The target is a KH domain-containing protein from an unclassified Spiroplasma.

Here is its sequence: MMNYINTVKILISPIVKDINNIQIRMLNENDNELEILIMTSDSDLARLIGKKGLIIDSICRLVNVKASREQKRIKVSLEAFNE

And here is the starting antibody Fv, with each chain numbered sequentially: VH: EVQLQQFGAELVKPGASVKISCKASGYTFADYDIDWVKQSHGKSLEWIGDIFPFDGDTVYNQKFKGKATLTVDKSSSTAYMELRSLTSEDTAIYYCARSGRNGMYHWGQGTSVTVSS VL: DIVMTQSPSSLSVSAGEKVTMSCKSSQSLYDSDYGENYLAWYQQKPGQPPKLLISGASTRASGVPDRFTGSGSGTDFTLTISSVQAEDLAVYYCQNGYKSPYTFGAGTKLELK

Predicted structure:
């Protein structure tokens, strides 16, 4: 089993300030598609989005490089805890 | 709902500076870029630059470097653009817009800047 | 700078007609790593700010009627209005969203008879 949650955690750890207060959850899974939700503080949400959304865009691309080898497609979603 | 509030008009003299504001509401201001766009009467749109309010990271169109300065005040959720050394060529409507990955999704109503003696 | 060329500069059509307008970029707007075209279309009605119609060359923005269709890739893009309504009187702009500066085309003005 590929641990996509651990892959996401590794990618975001150098970006966020409080990795221990971040929850990463699997929302949906079917044969070819997986949705991962990252829940963060408001300030870490901005860090993960980045200018022009480029940080979250890059995270999605890197996760999907791994996922494509297993013929899966990963959707990554971001929310703040108070949303 | 997302709103970007701009004042409608500024009349200024050549050589002066003007600072126009864009007050955001309905979303987390720090999370999204604010873009600024110039539209001269009867002309197309020109992208001036953008600013990411979280950290103040700013990118300018080279054409507007030295003319425009973009800043934000996160405590008031307000973006600012200062235009310096005004000439008649700076007479235009100036828009702010909240941008995402593939475009500018929400626009202010624009501030009309008129430079005349 | 990426130059955005729109044609025609203006169109005069009757309500209910199909309208097609072109946007060409001087460089490709396609990002092969992400598989997307960074091309946006805007509608600007008289006295109003521009409004986003299409992102990613073909994705309609929220609330945009399905008569608006974006297509094309790379350097050649098209906006189509399948059945023009009176409310579609506007200037339509395309924009490079791929590389700074994020340049606009000169616009296509749609007039209704």
């Amino acid at each position: 089993m590929m641990n996509y949650i651990n892959t996401v955690k590794i990618l975001i750890s150098p970006i966020v300030k409080d990795i221990n207060n971040i929850q990463i959850r699997m929302l949906n899974e079917n044969d070819n598609e997986l949705e991962i939700l990252i829940m963060t503080s408001d300030s870490d949400l901005a860090r993960l989005i980045g200018k022009k959304g480029l940080i979250i865009d890059s995270i999605c691309r890197l996760v999907n490089v791994k996922a494509s080898r297993e013929q899966k497609r990963i959707k990554v979603s971001l929310e703040a805890f108070n949303e | 709902e997302v709103q970007l509030q701009q004042f409608g008009a500024e009349l200024v003299k050549p050589g002066a500076s003007v600072k126009i504001s864009c007050k955001a509401s309905g979303y987390t201001f720090a999370d999204y870029d604010i873009d600024w766009v110039k539209q001269s009467h009867g002309k197309s749109l020109e992208w001036i630059g953008d600013i990411f309010p979280f950290d103040g990271d700013t990118v300018y169109n080279q054409k507007f470097k030295g003319k425009a300065t973009l800043t934000v005040d996160k405590s008031s959720s307000t973006a600012y653009m200062e235009l310096r050394s005004l000439t008649s060529e700076d007479t235009a409507i100036y828009y702010c817009a909240r941008s995402g990955r593939n475009g500018m999704y929400h626009w202010g109503q624009g501030t009309s800047v008129t430079v005349s003696s | 700078d990426i130059v955005m060329t729109q044609s025609p500069s203006s169109l005069s059509v009757s309500a209910g007609e199909k309208v097609t307008m072109s946007c060409k970029s001087s460089q490709s707007l396609y990002d092969s790593d992400y598989g997307e075209n960074y091309l946006a279309w805007y509608q600007q009605k008289p006295g109003q700010p521009p409004k986003l119609l299409i992102s990613g060359a073909s994705t309609r923005a929220s609330g945009v009627p399905d008569r608006f269709t974006g297509s094309g890739s790379g350097t050649d893009f098209t906006l189509t209005i399948s059945s023009v309504q009176a409310e579609d009187l506007a200037v339509y702009y395309c924009q490079n969203g791929y590389k700074s500066p994020y340049t606009f085309g000169a616009g296509t003005k749609l007039e209704l008879k």

Every structure and outcome we discuss is predicted by computation rather than measured.

The first round combines heavy-chain R101E with light-chain D33E+Y102L, and it is computed to be unfavorable. In the starting design, heavy-chain Arg101, in CDR-H3, forms a salt bridge with target Asp57, although it also lies near the like charge of target Arg61. Light-chain Asp33 and Tyr102 only graze target Arg61 and Lys52, respectively. The variant has no reliable placement on the target. A glutamate facing Asp57 may be repelled, but the three edits cannot be separated, and the starting design remains the current lead.

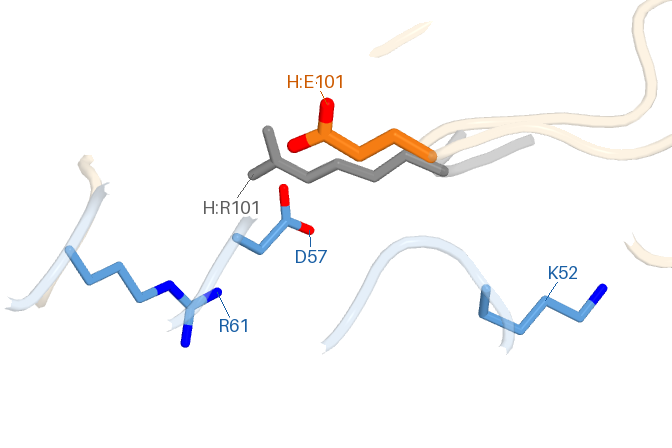
Heavy-chain R101E is shown with the old side chain in gray, the new one in orange, and target Lys52, Asp57 and Arg61 in blue. Here and below, any dashes link polar atoms that lie close in one sampled model; the text counts only contacts that most of the models share.

Next comes light-chain D33F, in CDR-L1, with no predicted change in binding. Where the aspartate skims target Arg61, the phenylalanine skims Ser58 and Arg61, and neighboring light-chain Tyr34 picks up a contact with target Leu54. The new ring seems to bury too little surface to matter in this pose, and it is not kept.

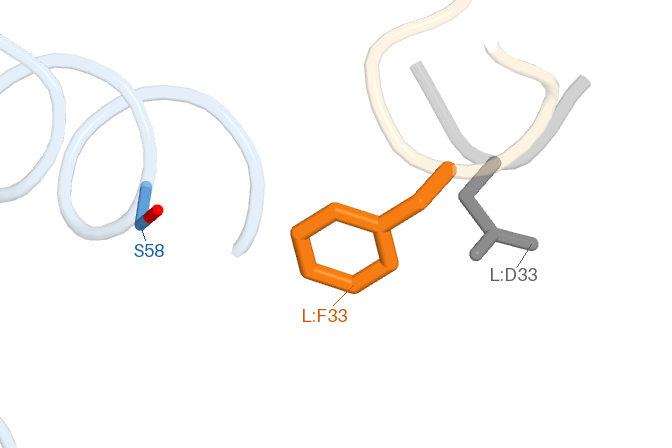
Light-chain D33F appears beside target Ser58, with the old binder laid onto the new pose.

Round three, heavy-chain R101Y alone, gives a predicted loss. The tyrosine's contacts are uncertain, but a neutral ring cannot reproduce the arginine's salt bridge to target Asp57. That pairing is probably worth more than any relief from taking a positive charge away from target Arg61.

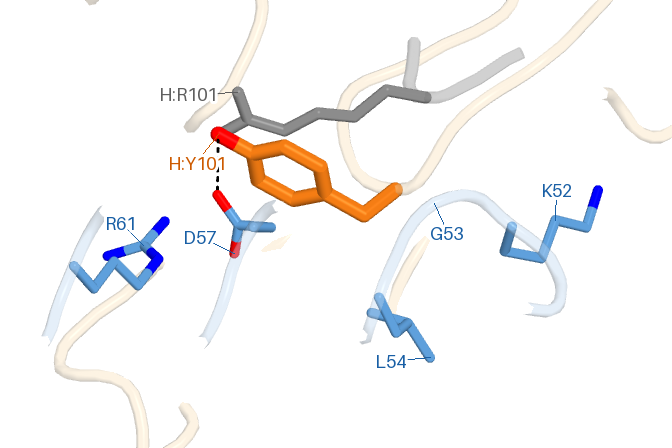
Heavy-chain R101Y is drawn among target Lys52, Gly53, Leu54, Asp57 and Arg61.

With heavy-chain D33N+V59A and light-chain D33W, the antibody is expected to be a weaker binder. Heavy-chain Asp33, in CDR-H1, pairs with the charge of target Lys51 and hydrogen bonds to the backbone of Lys52, while heavy-chain Val59 rests against Lys51. Asparagine removes the charge and alanine shortens the packing surface. Either could hurt, as could the bulky tryptophan, and there is no dependable pose to help us decide.

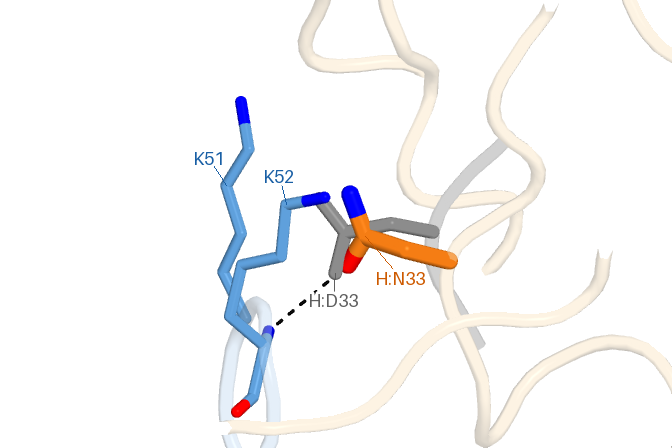
Here is heavy-chain D33N with target Lys51 and Lys52.

Round five joins heavy-chain F54Y+R101E to light-chain Y38W, and the result is a predicted loss. In the current lead, heavy-chain Phe54 lies along a target helix at Ser43, Ala46 and Arg47, and light-chain Tyr38 just reaches target Asp57. The new contacts are unresolved. All three variants lacking heavy-chain Arg101 have fallen behind, which points toward its salt bridge, though the enlarged rings may contribute here.

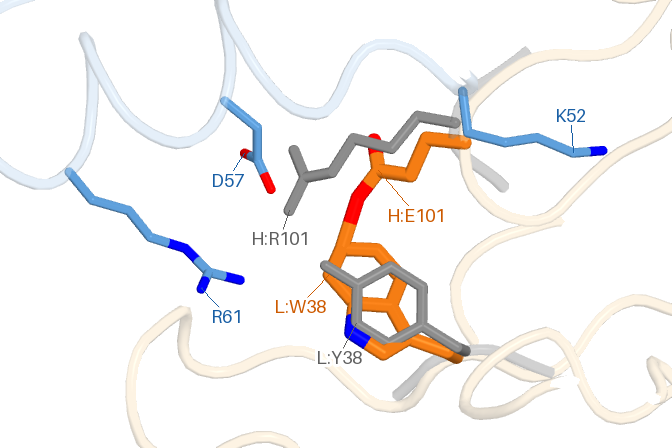
Heavy-chain R101E and light-chain Y38W are laid onto the earlier design's pose near target Lys52, Asp57 and Arg61.

Now take heavy-chain F52L, in CDR-H2, which is computed to be unfavorable. The phenylalanine sits against the target loop at Gly50 and Lys51, whereas the leucine variant cannot be placed with confidence. Glycine leaves the backbone exposed, and a flat ring may cover that surface better than a branched side chain can.

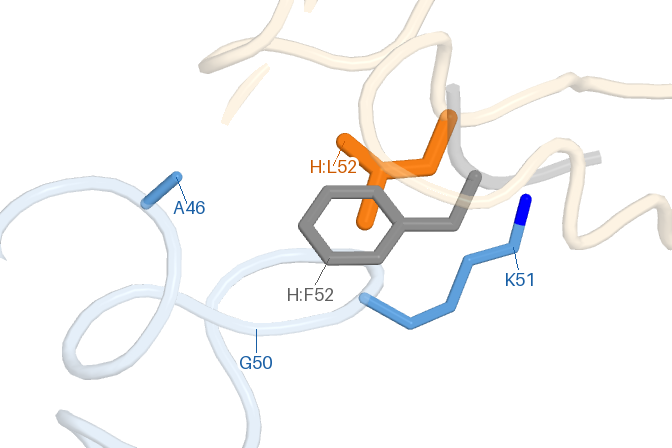
Heavy-chain F52L is shown with target Ala46, Gly50 and Lys51.

In the same antibody loop, heavy-chain D57L is computed to be neutral. Aspartate and leucine both lean on target Lys51 and hydrogen bond to it through their own backbone. A backbone bond can survive a change of side chain, which would explain why this particular negative charge is dispensable. The current lead keeps its aspartate.

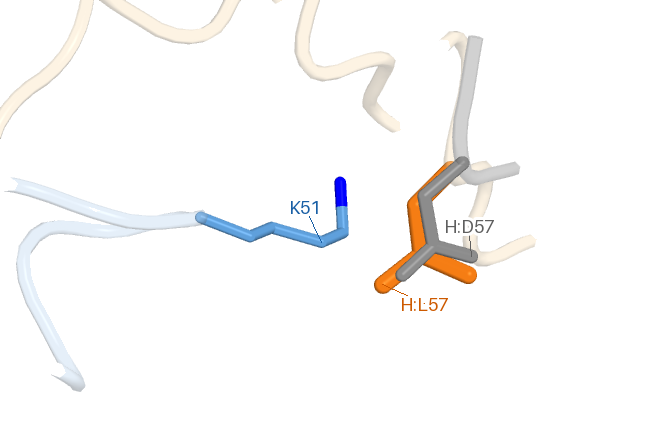
Heavy-chain D57L appears next to target Lys51.

Round eight tries heavy-chain F52I, and this variant is expected to be a weaker binder. The ring that covers target Gly50 and Lys51 is gone, and no trustworthy pose emerges. Since leucine and isoleucine both fall short, hydrophobicity alone seems insufficient here, and the size or flatness of the ring probably matters.

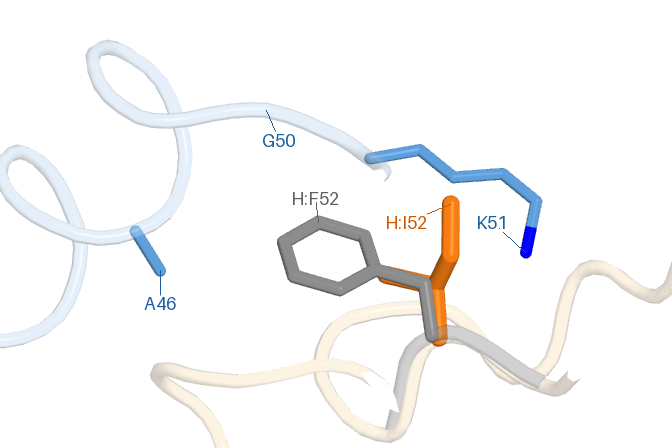
Heavy-chain F52I is laid onto the earlier design's pose beside target Ala46, Gly50 and Lys51.

Moving to CDR-H1, heavy-chain D31Y brings a predicted gain. The aspartate touches only target Ile49. Tyrosine keeps that contact, extends across target Leu45 and Ala46, and hydrogen bonds to Asp42. This face of the helix is nonpolar with an acid at one end, so it plausibly suits a ring tipped with a hydroxyl better than a short, charged side chain. The variant becomes the current lead.

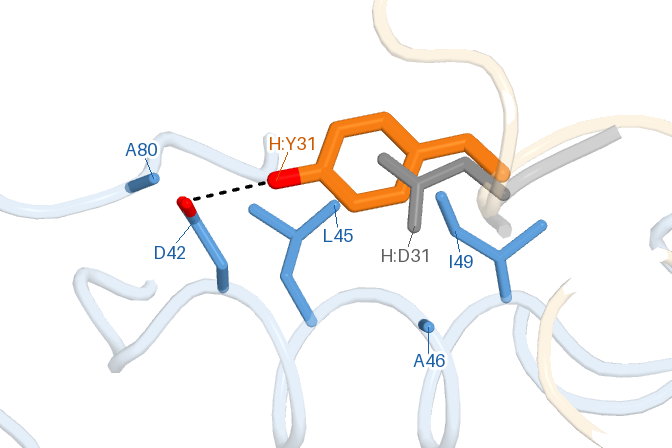
Heavy-chain D31Y is drawn with target Asp42, Leu45, Ala46, Ile49 and Ala80.

On that background, light-chain Y34E leaves predicted binding about where it is. The tyrosine lies against target Asp57 and Arg61 and, in the current lead, hydrogen bonds to Ser58. Glutamate engages only Arg61, but adds a salt bridge to it. The charge pair appears roughly to repay the lost contacts, and the edit is not carried forward.

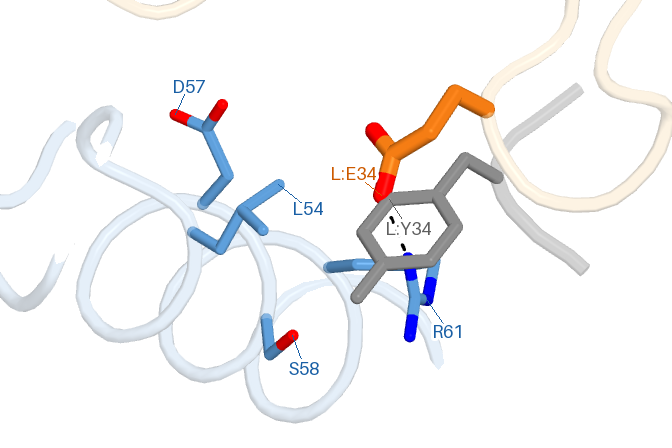
Light-chain Y34E is shown facing target Leu54, Asp57, Ser58 and Arg61.

Round eleven makes heavy-chain D50E+F52I together with light-chain Y34V, for a large predicted loss. Heavy-chain Asp50 forms salt bridges with target Lys51 and Lys52, and the longer glutamate might misplace that charge. Valine removes the light-chain ring and its hydroxyl, while heavy-chain F52I is already computed to be unfavorable in the starting design. The variant's pose is too uncertain to divide the blame.

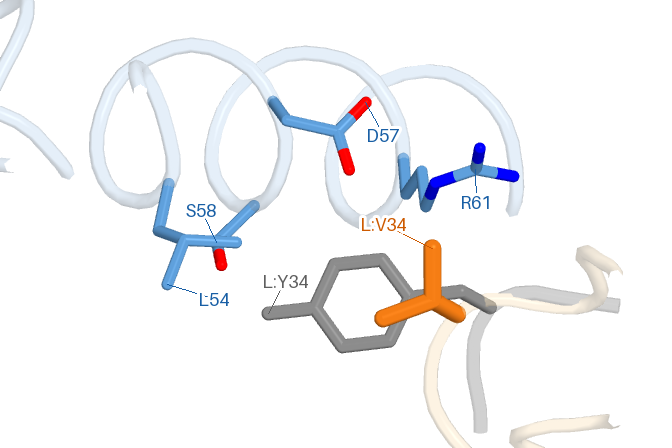
Light-chain Y34V is laid onto the earlier design's pose with target Leu54, Asp57, Ser58 and Arg61.

Heavy-chain F54Y, now on its own, is computed to be strongly unfavorable. Like phenylalanine, the tyrosine lies against target Ser43, Ala46 and Arg47, and it even adds a hydrogen bond to Arg47. The contacts do not explain this result, and they remind us that an extra hydrogen bond is no guarantee of improvement.

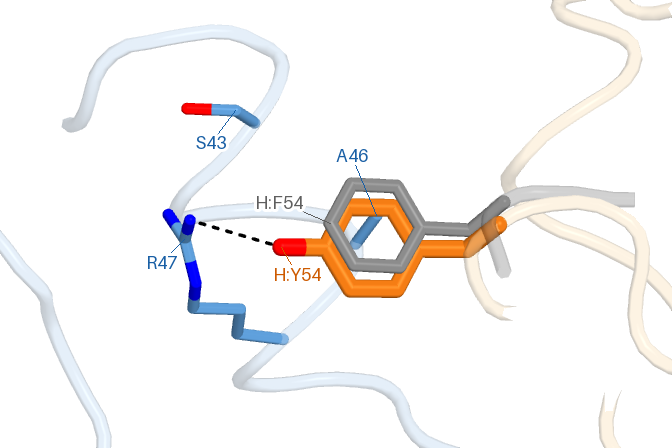
Here is heavy-chain F54Y beside target Ser43, Ala46 and Arg47.

Round thirteen combines heavy-chain G100T with light-chain Y34F+G35E, and the design is expected to be a stronger binder. Heavy-chain Thr100 only brushes target Lys52, as the glycine does. Light-chain Phe34 gives up the hydrogen bond to target Ser58 and the contact with Arg61, settling against Asp57 and Ser58. Light-chain Glu35, where glycine has no steady contact, forms a salt bridge with Arg61, and the backbone of light-chain Asp33 gains a hydrogen bond to that same arginine.

Unlike light-chain Y34E, this arrangement supplies an acid without sacrificing the ring. That may be the advantage, although no single edit can be credited. All three pass into the current lead.

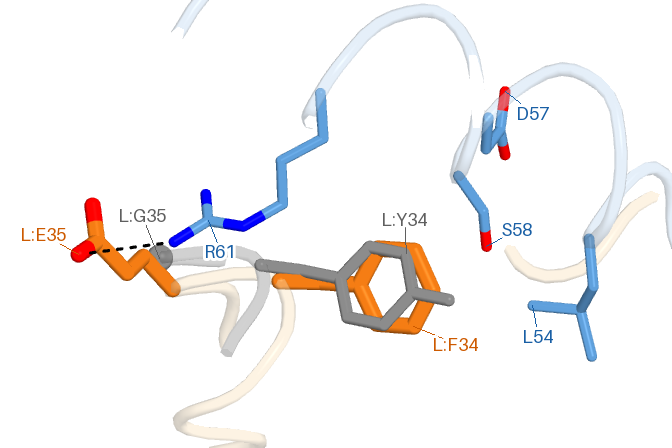
Light-chain Y34F+G35E is drawn with target Leu54, Asp57, Ser58 and Arg61.

Round fourteen applies light-chain D33F to this design, and the outcome is a predicted gain. The backbone hydrogen bond to target Arg61 remains, and the ring now nestles against Ser58, Arg61 and Leu62. Recall that in round two the same edit hardly reaches the helix and is computed to be neutral. The intervening edits may have positioned the loop so that a ring can make use of this surface. Light-chain Phe33 joins the current lead.

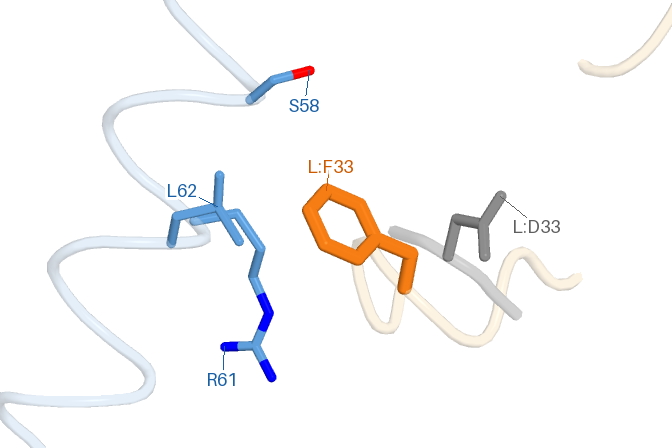
Light-chain D33F appears with target Ser58, Arg61 and Leu62.

Over in CDR-L3, light-chain S100P produces neither a predicted gain nor a loss. Neither serine nor proline makes steady contact with the target, so any stiffening of the loop seems to have little bearing on the interface. The serine stays.

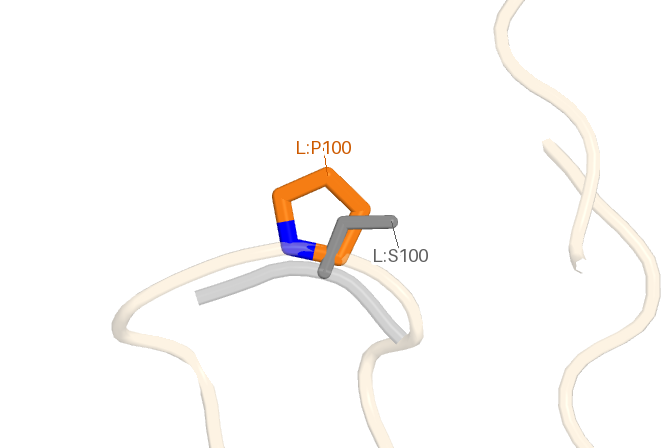
Light-chain S100P is shown with no target residue close enough to draw.

Nearby, light-chain Y98I is computed to be neutral. This is a substantial change of shape, but neither side chain consistently reaches the target, which probably accounts for the indifference. The current lead is unchanged.

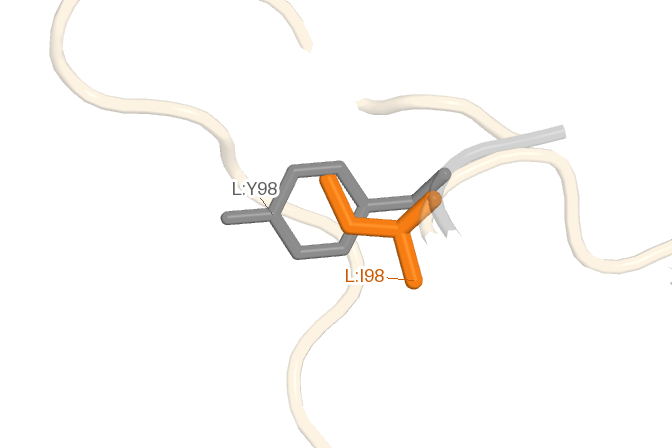
Light-chain Y98I is shown without target residues, as none lies near enough.

With light-chain F33I, the antibody is expected to be a much weaker binder. Phenylalanine spans target Ser58, Arg61 and Leu62, while isoleucine makes only glancing contact with Arg61 and loses the backbone hydrogen bond as well. A shorter side chain that branches close to the backbone apparently cannot match the ring's reach, and it may also shift the loop.

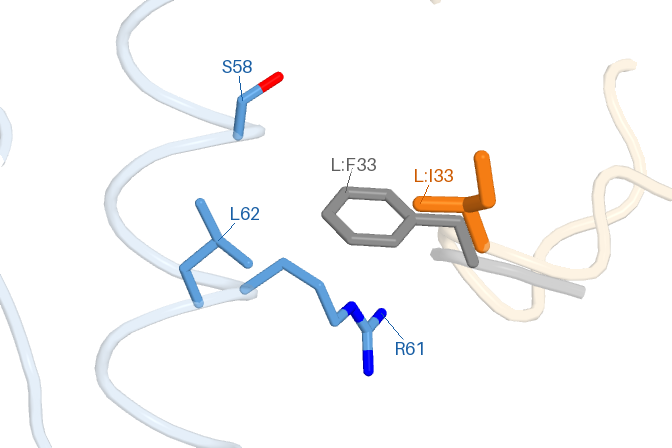
Light-chain F33I is drawn beside target Ser58, Arg61 and Leu62.

The best design overall is therefore the one from round fourteen, carrying heavy-chain D31Y+G100T and light-chain D33F+Y34F+G35E. Its interface is predicted with confidence, and it is expected to be a far stronger binder than the starting antibody.

Here is its sequence: VH: EVQLQQFGAELVKPGASVKISCKASGYTFAYYDIDWVKQSHGKSLEWIGDIFPFDGDTVYNQKFKGKATLTVDKSSSTAYMELRSLTSEDTAIYYCARSTRNGMYHWGQGTSVTVSS VL: DIVMTQSPSSLSVSAGEKVTMSCKSSQSLYDSFFEENYLAWYQQKPGQPPKLLISGASTRASGVPDRFTGSGSGTDFTLTISSVQAEDLAVYYCQNGYKSPYTFGAGTKLELK

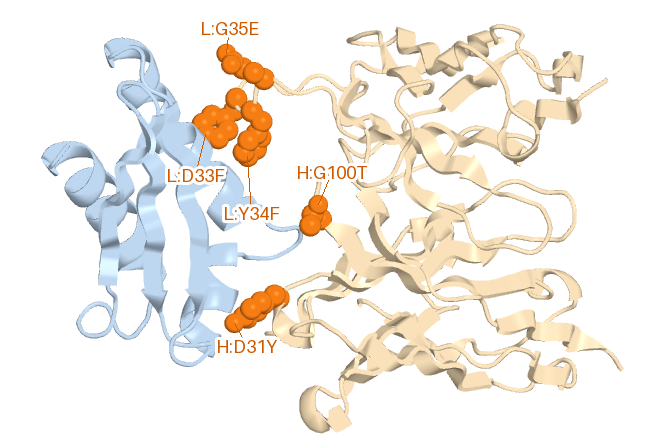
The whole final complex is shown with the target in pale blue, the binder in pale orange, and side chains that differ from the start as orange spheres.

So what does this target want from a binder? Around its Lys51 and Lys52 loop, the predictions favor keeping the acids at heavy-chain Asp33, Asp35 and Asp50, along with the hydrogen bond from heavy-chain Ser99. That advice rests mainly on modelled contacts, since none of these is edited alone. They also favor phenylalanine at heavy-chain 52, over target Gly50 and Lys51, and arginine at heavy-chain 101, opposite target Asp57.

The predicted gains come with new contacts on the flanking helices. From target Asp42 to Ile49, the favored partners are tyrosine at heavy-chain 31 and the original phenylalanine at heavy-chain 54. From target Leu54 to Leu62, they are phenylalanines at light-chain 33 and 34, with a glutamate at light-chain 35 to pair with target Arg61. Treat those as a set, because the ring at light-chain 33 helps only in the edited background.

Heavy-chain 57 and light-chain 98 and 100 tolerate the edits tried without any computed benefit. What the predictions advise against is giving up heavy-chain Arg101, adding a hydroxyl to heavy-chain Phe54, or exchanging the rings at heavy-chain 52 and light-chain 33 for branched aliphatic side chains.